Q: The target is a YdaS family helix-turn-helix protein from Burkholderiales: MEKLKTYLAAMPSLERQHFAARCGTTHAFLRNIVYGQRVAGEKLCVAIERESRGAVTRRDLRPTDWREIWPELNAQPEAA

The starting antibody Fv, numbered sequentially along its heavy (H:) and light (L:) chains, is: VH: DVQLKQSGPGLVQPSQSLSITCTVSGFSLSDYDIHWVRQSPGKGLEWLGVIFLGGNKRYNAAFISRLTISKDNSKSQVFFKMNSLQANDTGIYYCGRGTTVAGALYWGQGTSVTVSS VL: DIQMTQTTSSLSASLGDRVTISCRASQDILGYLNWYQQKPDGTVKLLIYYAKRLHSGVPSRFSGSGSGTDYSLTISNLEQEDIATYFCQQTFYPPFTFGGGTKLEIK

The predicted pose of the binder on its target:
Amino acid sequence: MEKLKTYLAAMPSLERQHFAARCGTTHAFLRNIVYGQRVAGEKLCVAIERESRGAVTRRDLRPTDWREIWPELNAQPEAA
Amino acid sequence: DVQLKQSGPGLVQPSQSLSITCTVSGFSLSDYDIHWVRQSPGKGLEWLGVIFLGGNKRYNAAFISRLTISKDNSKSQVFFKMNSLQANDTGIYYCGRGTTVAGALYWGQGTSVTVSS
Amino acid sequence: DIQMTQTTSSLSASLGDRVTISCRASQDILGYLNWYQQKPDGTVKLLIYYAKRLHSGVPSRFSGSGSGTDYSLTISNLEQEDIATYFCQQTFYPPFTFGGGTKLEIK
């Protein structure tokens, strides 16, 4: 989970905790996602995309099945 | 010291493309976002888009059809290209380094762009 | 899109005065508000980030306040070098929009 790892590494530890809380989770749970021990559920994927302001997307978090979960994303230009 | 040095043409003919390179020093493109902003007499400061530290991009919807932002982290360069310029695209174009949390910008020197025949 | 409004486009004040520049967002931006100074030569510098935090190297006579939709930049003890245009910017949700600016002149 390279983009999420890069994103979290660019902020101080306290800011990581605040980010996790805004997503409705914990920094420890986000770390488990980063290292592949957990998969972000659909609601958490949306929250991470929203709270990272697009730096980490739902496609990044669910690379193998995002098309099945969010078929509407197939038709959107994702240059931004 | 943090620097963002911009290169690019000062005069562009109508319907042509604008290309600006922002070369950064004093920080890594893998740690910071790079935003593009322009300033024009008619519209003030307009946010154009961002390339995030991880490589994802977001564009202002008004420009998404003609704007491309890309980067090469190993060369410390960010590339801005905007197609189909018209007279109302005249202005000063800035790149800026943004942090992941507050998004506060450290600005380049700006590139003055005039669109005229 | 989140609109940022600076209702005062131009402001005149005397050296040593205290000046407050206002910025209003069209929705709650949760403190994701930055203030910039643009000098007459076009140079733009960060003053305040996250509504209230003073950027490194910025004189302490600059301060930020506010929350929700209403934010302010205060400059105390105005100096000649403070002649500039001041912009707010929200970074809550893209597009990361700017206010129209407030031009500060010294009488």

A: All structures and binding outcomes here are computed predictions, not measurements.

Q: H:Thr100 rests on target Tyr7, and its backbone hydrogen-bonds to target Arg53. Does H:Thr100 to Val damage binding?

A: No, predicted binding improves, making this the running best. Valine loses that bond but touches target Tyr7 and Ala10. Replacing a hydroxyl with a methyl probably suits this nonpolar helix face.

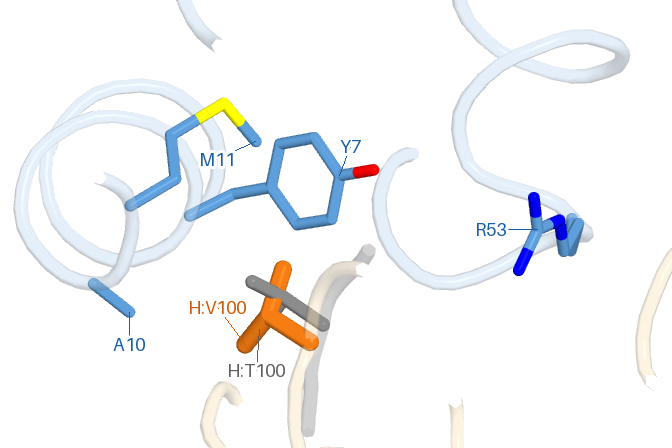
H:Thr100 to Val, old side chain gray and new orange, with target Tyr7, Ala10, Met11 and Arg53 in blue. In every panel, a dashed line is a polar contact in that particular model; only those that persist from model to model count as bonds in the text.

Q: H:Leu53 lies against target Thr6 and Tyr7, while H:Gly54 grazes Lys3. Where does a mutant with H:Leu53 to Phe and H:Gly54 to Arg stand?

A: Far behind the running best, with no reliable binding arrangement predicted. Phenylalanine may crowd the helix, or arginine may repel target Lys3.

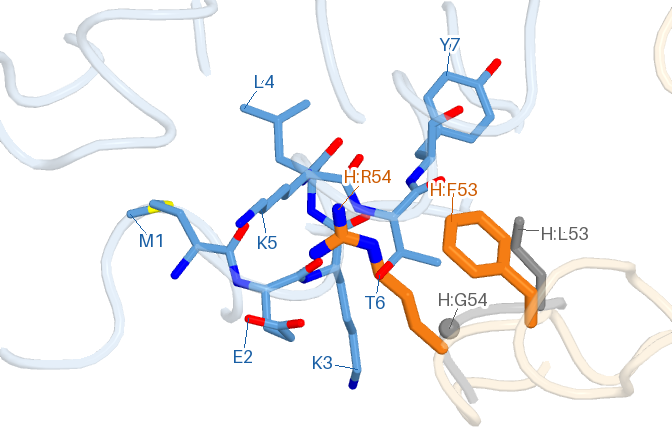
H:Leu53 to Phe and H:Gly54 to Arg, overlaid on the earlier pose near target Lys3, Thr6 and Tyr7.

Q: H:Tyr59 brushes target Ala79 and Ala80, and H:Val100 meets Tyr7 and Ala10. Following H:Tyr59 to His and H:Val100 to Tyr, how does binding compare?

A: It is predicted to be much worse. Histidine makes no lasting contact. Tyrosine reaches target Pro12 and Glu15 and bonds through its backbone to Arg53, while H:Val101 loses its hold on Glu15 and Arg53. The large ring may displace the loop.

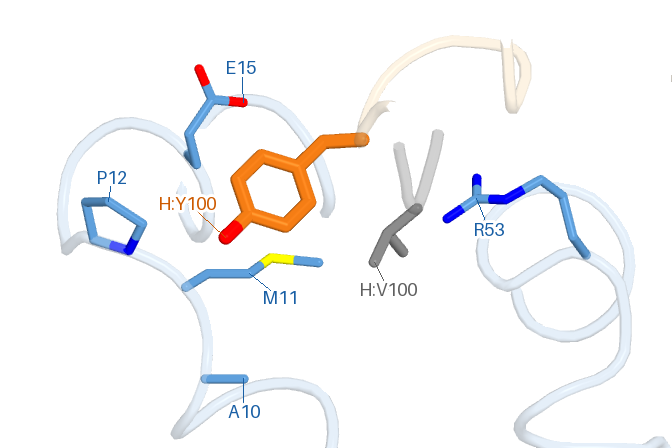
H:Val100 to Tyr in the new pose, old binder overlaid, near target Pro12, Glu15 and Arg53.

Q: H:Asp31 just reaches target Ala10, and H:Ala102 has no consistent target partner. Would H:Asp31 to Trp with H:Ala102 to Thr make a stronger or weaker candidate?

A: Stronger, by prediction, and both carry forward. Tryptophan covers target Ala9 and Ala10, H:Val101 gains target Met11, and threonine remains unengaged. Burying the alanines under a broad ring plausibly helps, though neither substitution is tested alone.

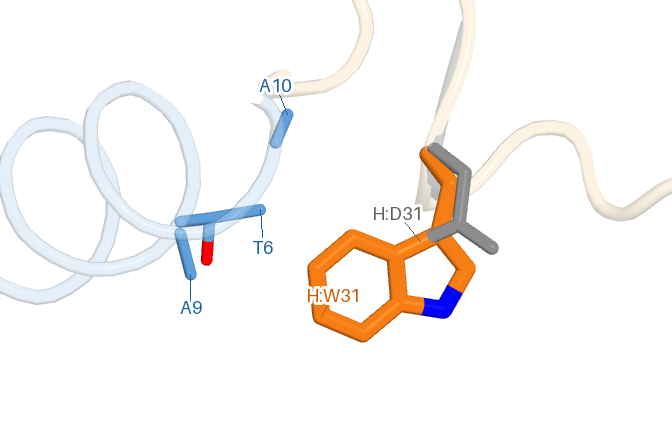
H:Asp31 to Trp beside target Thr6, Ala9 and Ala10.

Q: H:Asn56 hydrogen-bonds to target Lys3, Asp60 and the Ala55 backbone, and H:Val100 contacts Tyr7 and Ala10. Is H:Asn56 to Gln with H:Val100 to Thr favourable?

A: No, the prediction is strongly unfavourable, and the complex is poorly defined. The starting design tolerates that threonine, so suspicion falls on glutamine, whose extra methylene could misplace the amide.

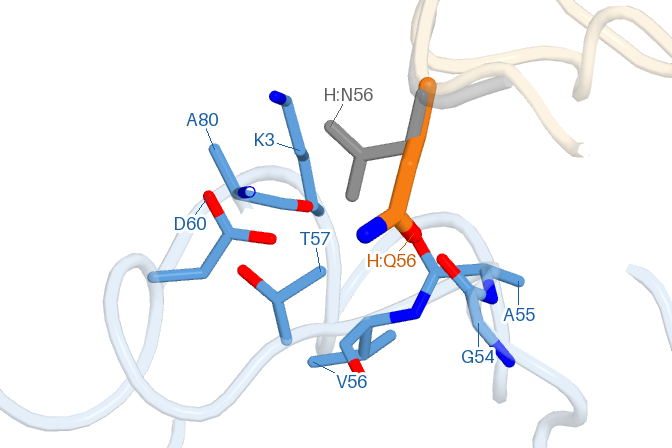
H:Asn56 to Gln on the earlier pose, with target Lys3, Ala55 and Asp60.

Q: H:Gly54 skims target Lys3 beside that H:Asn56 network. Label H:Gly54 to Ser with H:Asn56 to Leu as gain, loss or neutral.

A: A large predicted loss, without a trustworthy placement. Leucine is close to asparagine in size but cannot make its side-chain hydrogen bonds, a likely cause, although serine may contribute.

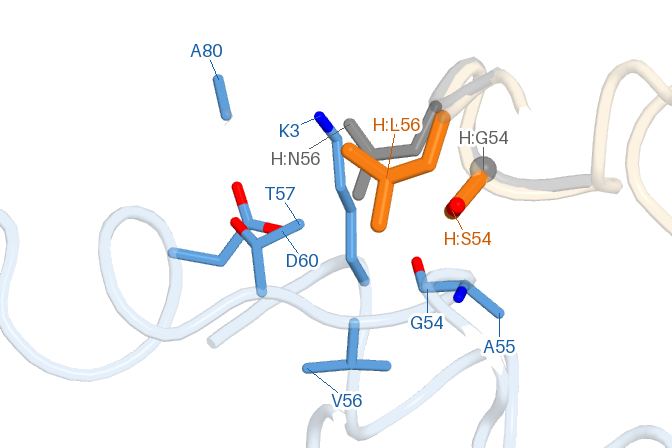
H:Asn56 to Leu and H:Gly54 to Ser on the earlier pose, with target Lys3, Ala55 and Asp60.

Q: L:Phe92 lightly touches target Arg53, and H:Asn56 links target Lys3 and Asp60. Assess whether H:Asn56 to Lys with L:Phe92 to Tyr damages binding.

A: It does; modelled binding suffers badly, leaving the contacts uncertain. Lysine cannot accept a hydrogen bond from target Lys3 and may repel it.

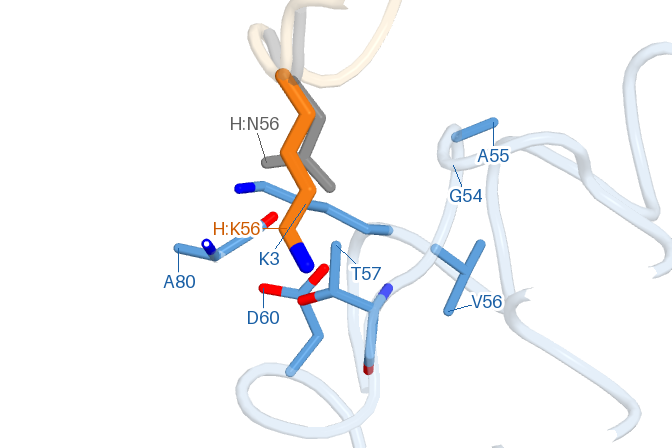
H:Asn56 to Lys on the earlier pose, with target Lys3, Ala55 and Asp60.

Q: L:Tyr32 grazes target Arg22. Where does L:Tyr32 to Arg stand against the running best?

A: About level in the prediction, so it is not kept. Arginine sits near the similarly charged target Arg22, while H:Tyr59 gains a backbone bond with target Glu78 and L:Pro94 meets Ala80. These gains may offset some repulsion.

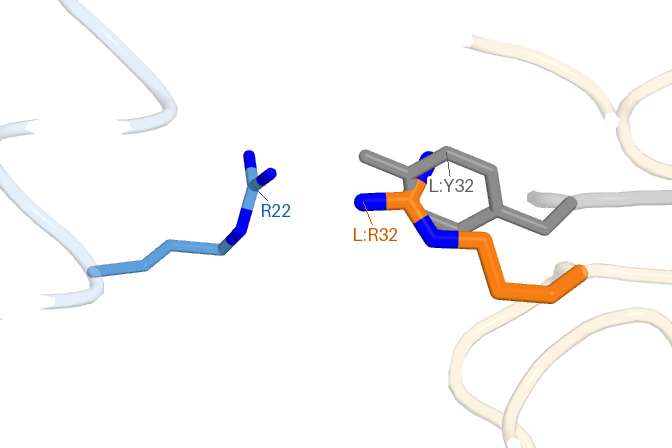
L:Tyr32 to Arg beside target Arg22.

Q: H:Phe52 covers target Arg53, Gly54 and Ala55, and H:Gly54 brushes Lys3. After H:Phe52 to Leu and H:Gly54 to Trp, how does the binder compare?

A: It is expected to bind far worse, and no clear docking emerges. Leucine may cover this target loop less well than a flat ring, or tryptophan may not fit.

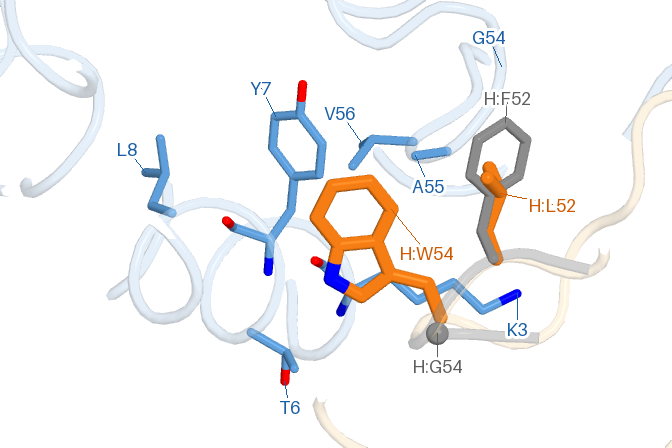
H:Gly54 to Trp and H:Phe52 to Leu on the earlier pose, with target Lys3, Gly54 and Ala55.

Q: H:Gly54 and L:Tyr32 only skim target Lys3 and Arg22, respectively. Would H:Gly54 to Asn with L:Tyr32 to Arg be stronger or weaker?

A: Stronger, as modelled, and this becomes the running best. Asparagine nestles against target Lys3 and Thr6, hydrogen-bonding to the Lys3 and Ala55 backbones. H:Arg58 trades a bond to the target Arg53 backbone for a salt bridge with Glu49, and H:Leu53 gains Ala10, though H:Val100 and H:Val101 lose some packing.

L:Arg32, still near target Arg22, is neutral alone, so asparagine probably drives the gain by satisfying exposed backbone groups.

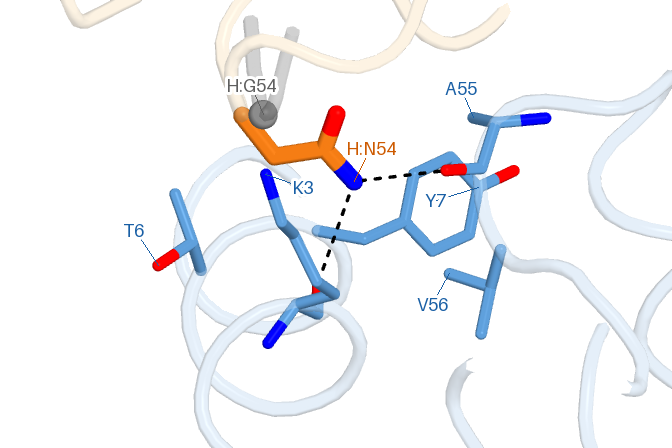
H:Gly54 to Asn among target Lys3, Thr6 and Ala55.

Q: H:Arg58 pairs with target Glu49 and touches Ala80, while H:Thr99 grazes Arg53. Is H:Arg58 to Tyr with H:Thr99 to Ala favourable?

A: No, it is computed to be very unfavourable. The binder docks differently, with tyrosine bonding to target His18 and leaning on Arg22, and alanine unengaged. Losing the salt bridge may remove an anchor.

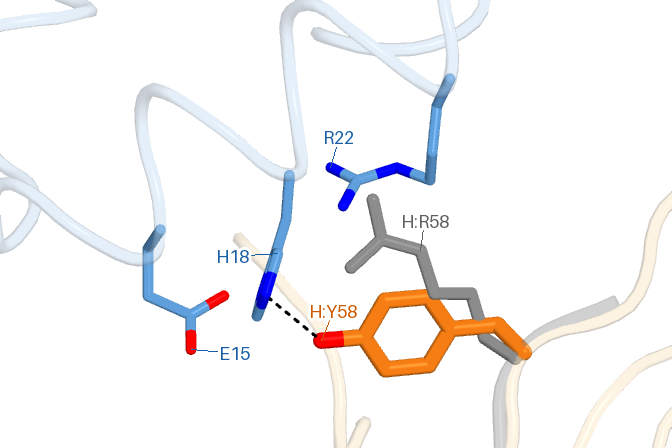
H:Arg58 to Tyr in the new pose, old binder overlaid, near target Glu15, His18 and Arg22.

Q: L:Tyr93 lies against target Arg50 and Arg53, and H:Asn56 still holds Lys3, Ala55 and Asp60. Is H:Asn56 to Leu with L:Tyr93 to Val a gain, a loss or neutral?

A: A heavy predicted loss, with no dependable complex. Removing either the amide's bonds or the ring's packing could explain it.

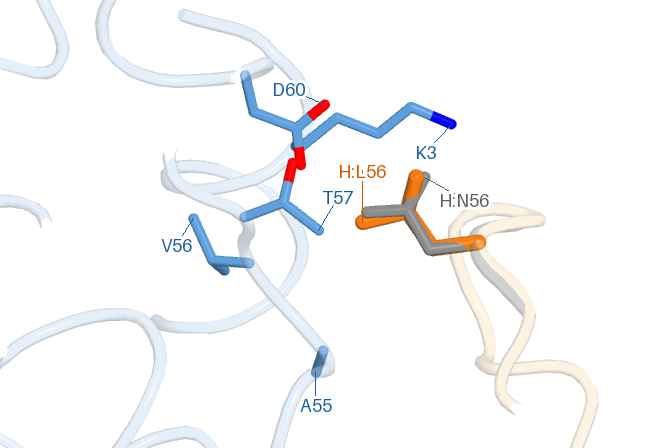
H:Asn56 to Leu on the earlier pose, with target Lys3, Ala55 and Asp60.

Q: H:Leu53 now sits on target Thr6 and Ala10. Does H:Leu53 to Asn damage binding?

A: It does; predicted binding falls sharply and the placement becomes uncertain. This lone substitution roughly preserves size, suggesting that the helix face needs a nonpolar partner here.

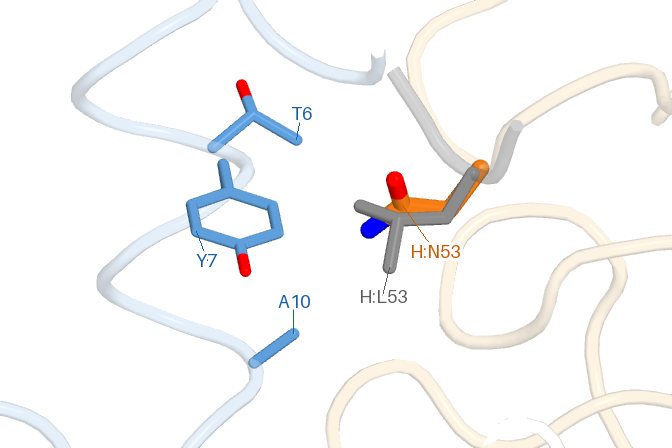
H:Leu53 to Asn on the earlier pose, with target Thr6, Tyr7 and Ala10.

Q: With H:Leu53 on that helix and L:Tyr93 on target Arg50 and Arg53, where does H:Leu53 to Tyr plus L:Tyr93 to Asn stand?

A: Far behind the running best, with no convincing fit predicted. Tyrosine, like phenylalanine, may be too bulky for the helix, while asparagine offers the arginines little surface.

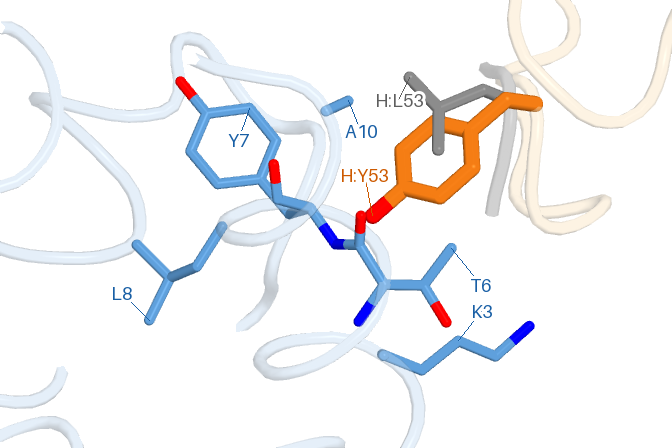
H:Leu53 to Tyr on the earlier pose, with target Thr6, Tyr7 and Ala10.

Q: H:Lys57 brushes target Glu78, and L:Tyr93 contacts those same arginines. Following H:Lys57 to Gly and L:Tyr93 to Gly, how does binding compare?

A: It is modelled as much worse, with the arrangement unresolved. The glycines remove side-chain packing and may loosen both loops.

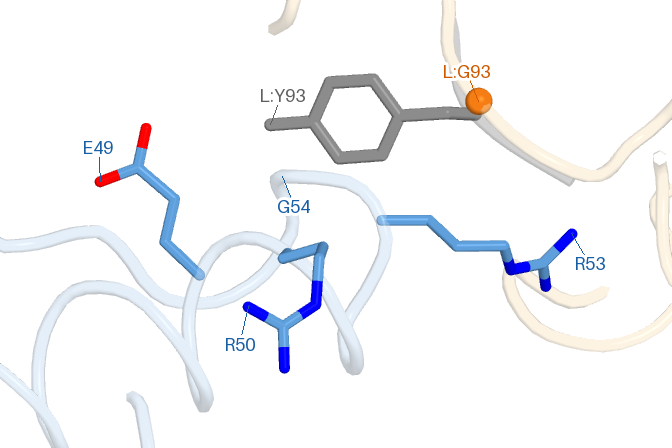
L:Tyr93 to Gly on the earlier pose, with target Arg50 and Arg53.

Q: H:Asn54 bonds to target Lys3 and Ala55, while H:Val100 touches Tyr7 and now bonds through its backbone to Arg53. Would H:Asn54 to Ser with H:Val100 to Arg be stronger or weaker?

A: Far weaker, by prediction, without reliable contacts. Serine may be too short to bridge the backbones, and arginine brings bulk and charge to a nonpolar patch.

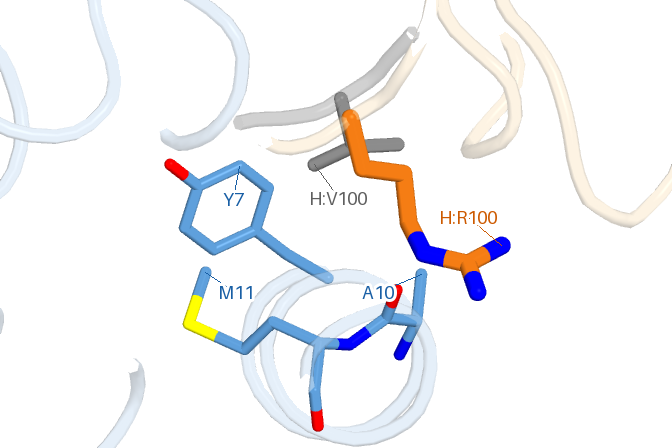
H:Val100 to Arg on the earlier pose, with target Tyr7, Ala10 and Met11.

Q: H:Thr99 skims target Arg53, to which the L:Thr91 backbone hydrogen-bonds. Is H:Thr99 to Tyr with L:Thr91 to Gln favourable?

A: Yes, it is predicted to be favourable, and both are kept. Glutamine retains the backbone bond and adds a side-chain bond to target Arg53. Tyrosine only grazes target Pro12 and Arg53, while H:Val100 gains Ala10 and Met11. Glutamine's reach or a resettled heavy-chain loop could be responsible.

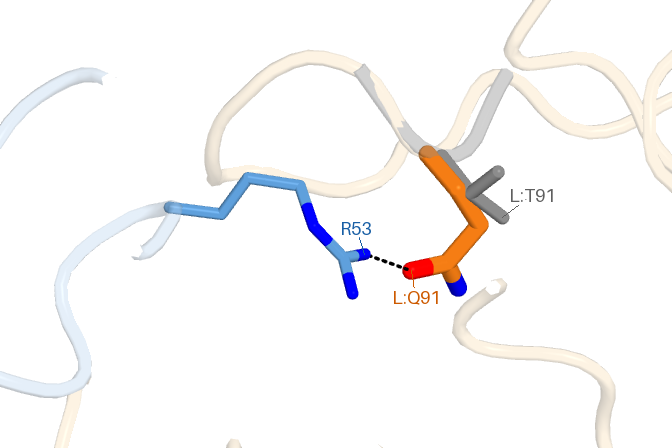
L:Thr91 to Gln beside target Arg53.

Q: Which design is best overall?

A: This mutant, predicted to bind far better than the start. It carries H:Trp31, H:Asn54, H:Tyr99, H:Val100, H:Thr102, L:Arg32 and L:Gln91: VH: DVQLKQSGPGLVQPSQSLSITCTVSGFSLSWYDIHWVRQSPGKGLEWLGVIFLNGNKRYNAAFISRLTISKDNSKSQVFFKMNSLQANDTGIYYCGRGYVVTGALYWGQGTSVTVSS VL: DIQMTQTTSSLSASLGDRVTISCRASQDILGRLNWYQQKPDGTVKLLIYYAKRLHSGVPSRFSGSGSGTDYSLTISNLEQEDIATYFCQQQFYPPFTFGGGTKLEIK

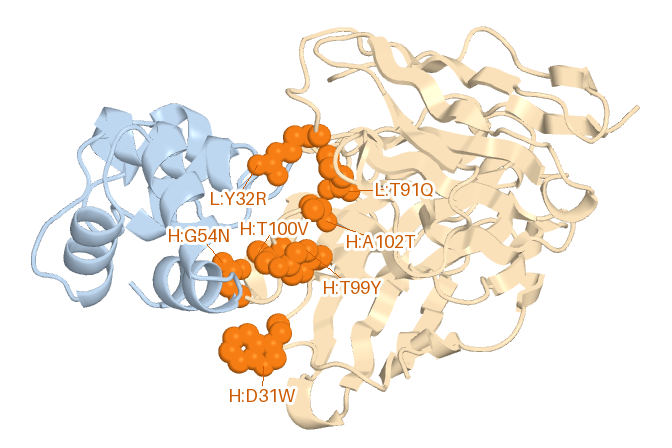
The final complex, target pale blue and binder pale orange, with changed side chains as orange spheres.

Q: What does this target want from a binder?

A: The predictions favour nonpolar cover for the target's Thr6 to Met11 stretch, with aliphatic H:Leu53 and H:Val100 and probably a broad ring like H:Trp31. They favour short amides, H:Asn54 and H:Asn56, around target Lys3, Ala55 and Asp60, and positive H:Arg58 opposite Glu49. Around target Arg53, they favour aromatic H:Phe52, L:Tyr93 and L:Phe96, plus hydrogen bonds from L:Gln91 and the H:Val100 and H:Val101 backbones.

They argue most directly against making H:Leu53 polar. Paired substitutions, where blame is less certain, also warn against bulky replacements for H:Leu53, H:Asn54 or H:Val100, and against giving up H:Phe52, H:Asn56, H:Arg58 or L:Tyr93.